The starting design was a nanobody modelled against a mostly helical face of a type II toxin-antitoxin RelE/ParE family toxin from Gammaproteobacteria.

Target: MAKYRVTICRSARKELEQLDPMILERIFPKIEALAENPYPPGCLKIQGQKNLWRIRVGDYRVIYSVSEEEKWVDIIAVRHRSKAYRF

Starting nanobody: QVQLQESGGGLVQPGGSLRLSCAASGFTISNIFTRWYRQAPGEEREFVAFIIASFGLLNYADSVKGRFTISRDNGKNTLYLQMNSLKPEDTAVYFCVATDGSGGKSWGQGTQVTVSS

Backbone model:
Amino acid sequence: MAKYRVTICRSARKELEQLDPMILERIFPKIEALAENPYPPGCLKIQGQKNLWRIRVGDYRVIYSVSEEEKWVDIIAVRHRSKAYRF
Amino acid sequence: QVQLQESGGGLVQPGGSLRLSCAASGFTISNIFTRWYRQAPGEEREFVAFIIASFGLLNYADSVKGRFTISRDNGKNTLYLQMNSLKPEDTAVYFCVATDGSGGKSWGQGTQVTVSS
């Protein structure tokens, strides 16, 4: 039973759809796992943004927001580490 | 034991259509990363299309955009590839592939599609 609802915002959907399928293979399980625990080992809270977090998957960063009140995780961005400025 | 079985391949004339099916057993495909690859003789496997229906995500290789449609039927635990406007260069063995939420990966045995006059 998932403890959180996971959604993907429109811009993050575009980023995910354009990824190499081999990279998406690695990222998708990590996104799904956020439904059970949005704070896995290695997660980092992003400074200056309330309830914004990131996890690392290889050279990529998955940036997401968490609402504890709604039990909701929204995937905000999926970016290569060279482009994930200040996150 | 996760198993994938493709069907629906065959011989078709250029401009024709086929619908491939991939039946899954041992798991439900609704919450997994599912996709199609193809391989022509003497060539490497080539990505065709993916779908992650729980998030409304899908995309296609440029070579098949506008002609192929990936979909699934959760009630039948089946992934589909509707192939329209087929060309000789679409001739290949088509494989379905699934990766579950834990990262486990499964391939089907493949189904032959031949587009020929």

Numbering here is sequential along each chain, with no antibody scheme. The structures and all effects on binding came from computer predictions, and none was measured at the bench.

The binder's CDR2 made the widest contact. F55 lay against the target's V6, I8, F28, I31 and E32, L57 rested on R13, L16 and E17, and N59 hydrogen-bonded to the E17 backbone. Nearby, the binder's F33, F47, F50 and I52 together covered the target's P21, L24 and F28. The target's E25 formed salt bridges with the binder's R35 and K105 and a hydrogen bond with T99. Each mutant was built on, and compared with, the best design so far, which I'll call the template.

With K105H in CDR3, predicted binding went down. The lysine had lain along the target's E25 and paired with its charge, whereas the mutant could not be placed reliably. Histidine is shorter and mostly neutral, and its ring may have fitted poorly here. K105 stayed.

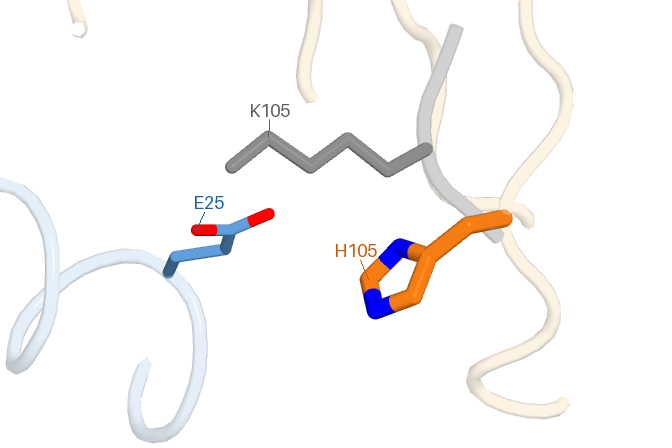
K105H beside the target's E25, with the old side chain gray, the new one orange and target residues blue. These views use one predicted model apiece and draw its polar contacts as dashes; the text goes by what most predictions agree on, which may be fewer bonds.

L57I in CDR2 came back with higher predicted affinity and became the template. Isoleucine touched the same target residues as leucine (R13, L16 and E17), while the binder's T99 lost its hydrogen bond to E25. The contacts didn't explain the gain, though a stiffer, beta-branched side chain may have suited the spot.

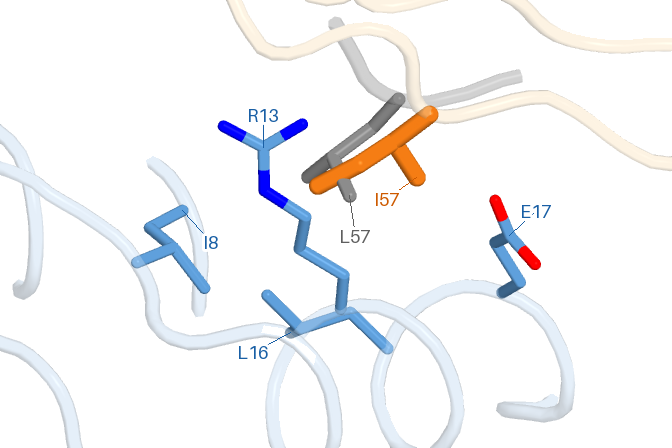
L57I among the target's I8, R13, L16 and E17.

Under N59L plus K105Y, modelled binding was far worse, and both were dropped. No dependable pose emerged. Leucine could not make asparagine's hydrogen bond to the target's E17 backbone, and tyrosine could not form a salt bridge with E25, but their shares of the damage were unclear.

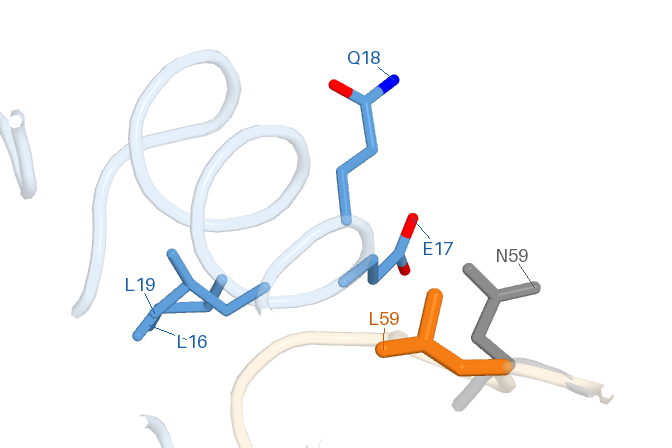
N59L near the target's L16, E17, Q18 and L19, with the mutant laid onto the earlier pose.

The affinity predicted for N59L with D100N trailed the template's, so neither was kept. L59 merely leaned on the target's E17, and CDR3 position 100 lost its faint touch on P29. The binder's Y37 gained a hydrogen bond to E25 and F50 traded E17 for P21 and E25, while F33 left L24 and I57 left L16. Losing the N59 hydrogen bond plausibly let the interface slip, although D100N may have contributed.

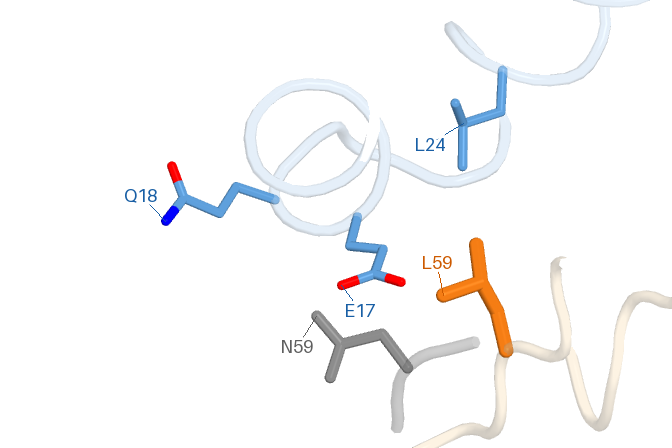
N59L with the target's E17, Q18 and L24.

For F33T in CDR1, computed binding fell sharply. The phenylalanine had spanned the target's L24, E25 and F28, and with threonine the complex had no trustworthy pose. A small polar side chain probably could not cover that largely greasy stretch of helix. F33 remained.

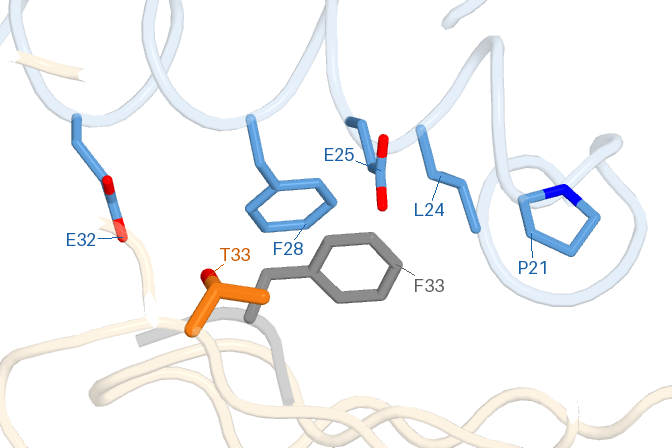
F33T facing the target's P21, L24, E25, F28 and E32.

The combination of T34I, F55Y and K105S returned a much higher predicted affinity, and all three entered the template. Y55 still lay on the target's V6 and I8, and added packing and a hydrogen bond with E32, though the earlier backbone hydrogen bond to R13 was absent. Tyrosine suits such a boundary, offering a ring to nonpolar residues and a hydroxyl to the acid. S105 hydrogen-bonded to E25 in place of the salt bridge, so a charge there was evidently dispensable. Position 34 in CDR1 had no steady target contact either way. No single substitution could be given the credit.

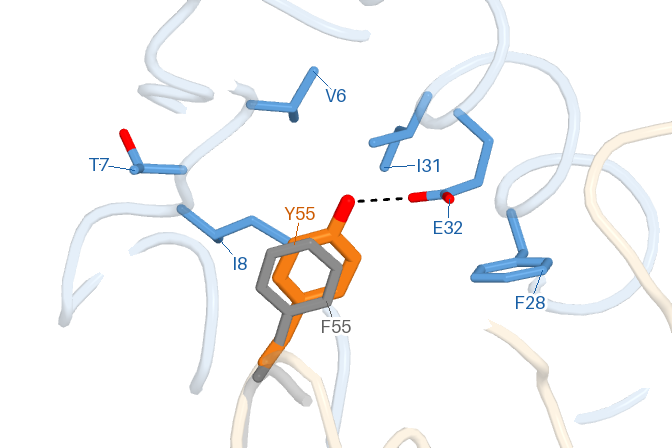
F55Y among the target's V6, T7, I8, F28, I31 and E32.

Under L58R in CDR2, binding was expected to be much weaker, and leucine stayed. Both side chains only grazed the target's E17, so arginine found no salt bridge. The binder's Y55 shifted its packing from E32 to F28, which hinted at a disturbed loop.

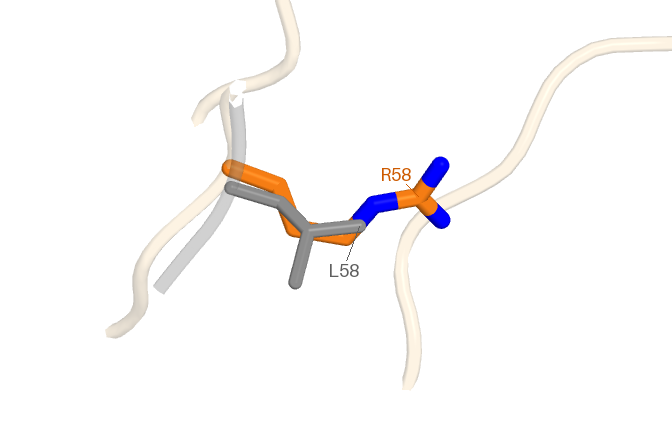
L58R, with no target residue close enough to draw.

The modelled affinity of F50W with G103T fell well short of the template's, and both were discarded. In CDR2, tryptophan kept phenylalanine's contacts with the target's E17 and L24 and added L16, while CDR3 position 103 lost its light touch on P29. The binder's Y55 gained F28 and a backbone hydrogen bond to R13. Extra contacts were therefore no guarantee. The larger ring may have crowded the interface, or CDR3 may have needed glycine's flexibility.

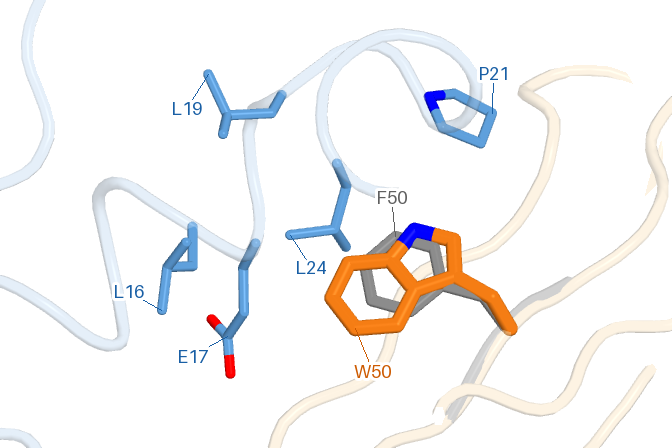
F50W against the target's L16, E17, L19, P21 and L24.

With S102R and G104R in CDR3, predicted binding went up, and the pair was carried forward. Position 102 only brushed the target's P29 before and after, and 104 never made steady contact. Longer-range attraction to the target's E25 and E32 was conceivable, but no direct contact accounted for the result.

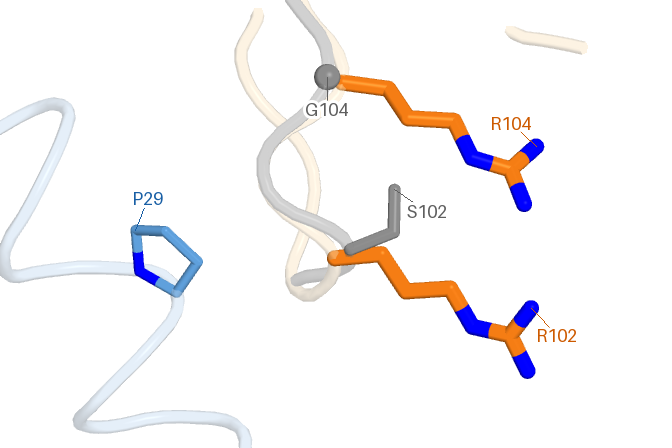
S102R and G104R near the target's P29.

G101S, in the same loop, registered a large drop in computed affinity and was not adopted. Glycine had skimmed the target's F28, P29 and E32, whereas serine skimmed only P29. The binder's F33 lost F28, and Y55 exchanged V6 and E32 for F28. I suspect even a small side chain was too much this close to the helix.

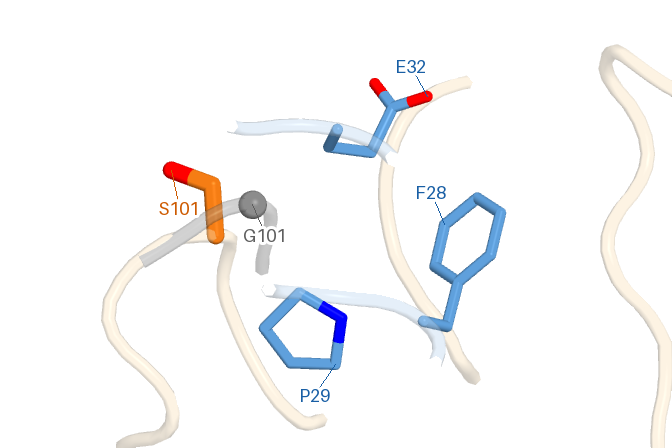
G101S beside the target's F28, P29 and E32.

Under T28S and I32Y, both in CDR1, predicted binding was far poorer, leaving the template unchanged. The binder's position 28 had no steady contact, and 32 only grazed the target's F28 with either side chain. Elsewhere, the binder's F33 picked up P21 and L58 lost a backbone hydrogen bond to E17, suggesting an indirect effect.

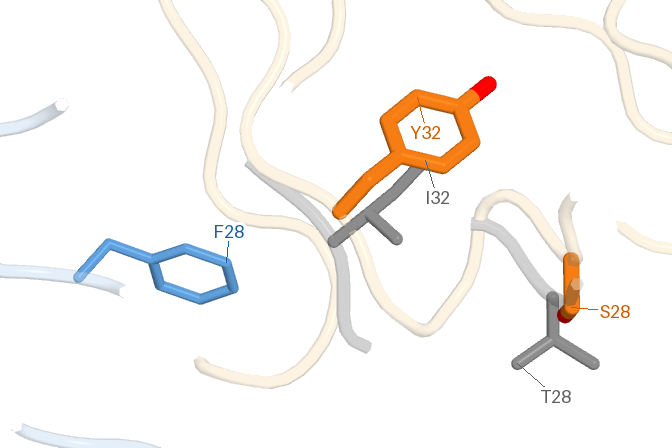
I32Y and T28S, with the target's F28.

The affinity predicted for I32Y alone also lagged far behind the template's, so it was set aside. Tyrosine was thus enough for a large loss without T28S. Its marginal contact with the target's F28 matched isoleucine's and offered no explanation.

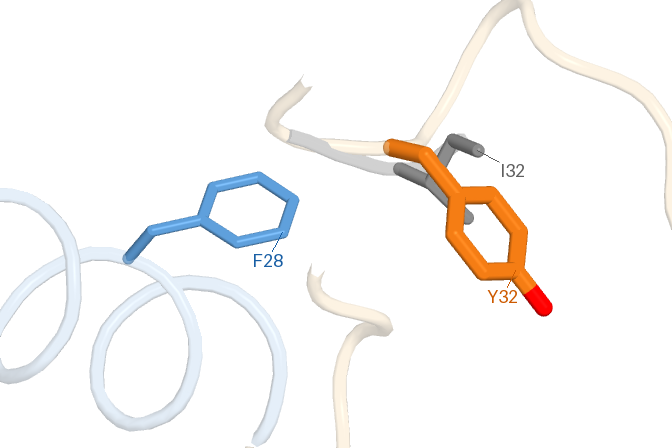
I32Y near the target's F28.

For T28S with I29L, modelled binding stayed about level, and the template was retained. Neither CDR1 position engaged the target steadily before or after, which fitted conservative changes away from the interface being tolerated.

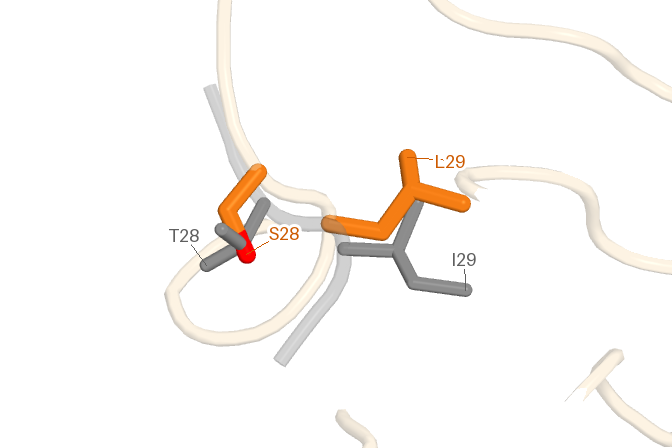
I29L and T28S, with no target residue near enough to show.

I32Y paired with A53P came back roughly even in predicted affinity and did not replace the template. Y32 again only brushed the target's F28, and position 53 in CDR2 had no steady contact as alanine or proline. Since I32Y alone had been costly, proline apparently compensated, perhaps by restricting the neighbouring loop's shape.

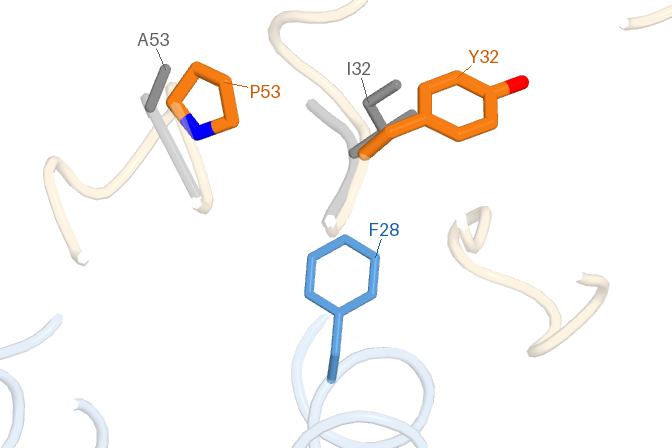
I32Y and A53P, with the target's F28.

Under F33N, binding was predicted to be far worse, and phenylalanine was kept. Its packing across the target's L24, E25 and F28 gave way to an uncertain pose, as it had with threonine. Both results pointed to a need for a large nonpolar surface here.

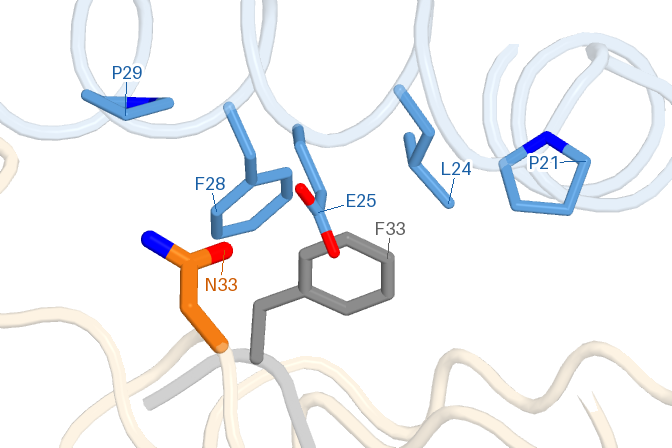
F33N facing the target's P21, L24, E25, F28 and P29.

The computed affinity of I57T was below the template's, so I57 stayed. Threonine held on to the target's L16 and E17 but lost R13, and the binder's Y55 moved from V6 and E32 to F28 and I31. Threonine is beta-branched too, so isoleucine's extra nonpolar reach probably mattered.

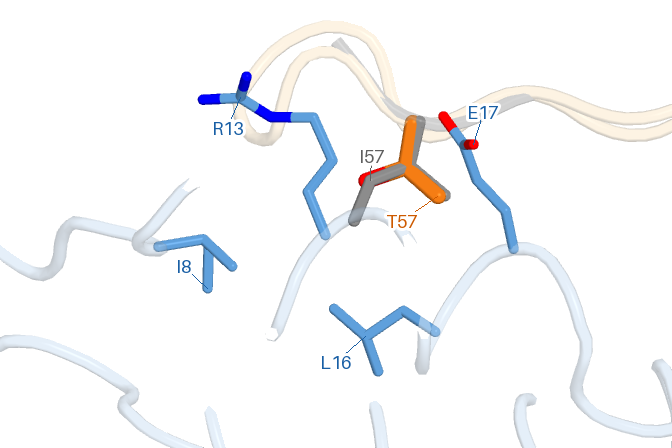
I57T among the target's I8, R13, L16 and E17.

With I57Q and T99R, predicted binding dropped steeply, and neither was retained. The nanobody took a different pose. Position 57 left the target's R13, L16 and E17 for T7 and I8, hydrogen-bonding to the I8 backbone, while CDR3 position 99 left E25 for a salt bridge with E32. These polar contacts apparently did not repay the lost packing, though either substitution could have driven the move.

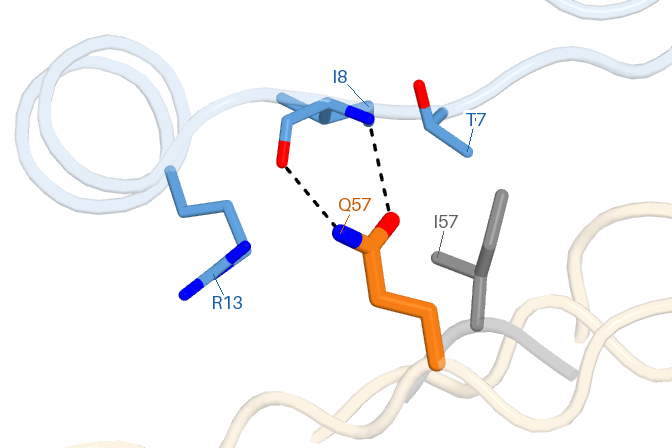
I57Q with the target's T7, I8 and R13, the old binder laid onto the new pose.

The best design overall carried T34I, F55Y, L57I, S102R, G104R and K105S. It had a confidently modelled interface and was predicted to bind far better than the starting nanobody.

Final nanobody: QVQLQESGGGLVQPGGSLRLSCAASGFTISNIFIRWYRQAPGEEREFVAFIIASYGILNYADSVKGRFTISRDNGKNTLYLQMNSLKPEDTAVYFCVATDGRGRSSWGQGTQVTVSS

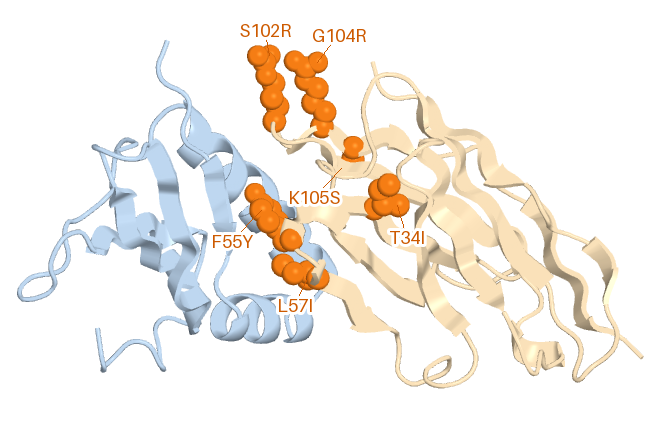
The whole final complex, with the target pale blue, the binder pale orange and side chains that differ from the start as orange spheres.

For this target, the predictions favored nonpolar cover over its P21, L24 and F28, supplied by the binder's F33, F47, F50 and I52, with F33 the best-supported requirement. They favored isoleucine at 57 against the target's R13, L16 and E17, and asparagine at 59 to hydrogen-bond with the E17 backbone. The target's acids were met by polar partners: the binder's R35 and S105 at E25, and Y55 at E32, with its ring on V6 and I8. Y55, S105, I34 and the arginines at 102 and 104 earned their places only in combinations.

The predictions argued against small polar residues at binder position 33, polar ones at 57, arginine at 58, serine in place of G101, and tyrosine at 32 without P53. Rings at 105 and tryptophan at 50 also looked unpromising, although only histidine among them was tried alone.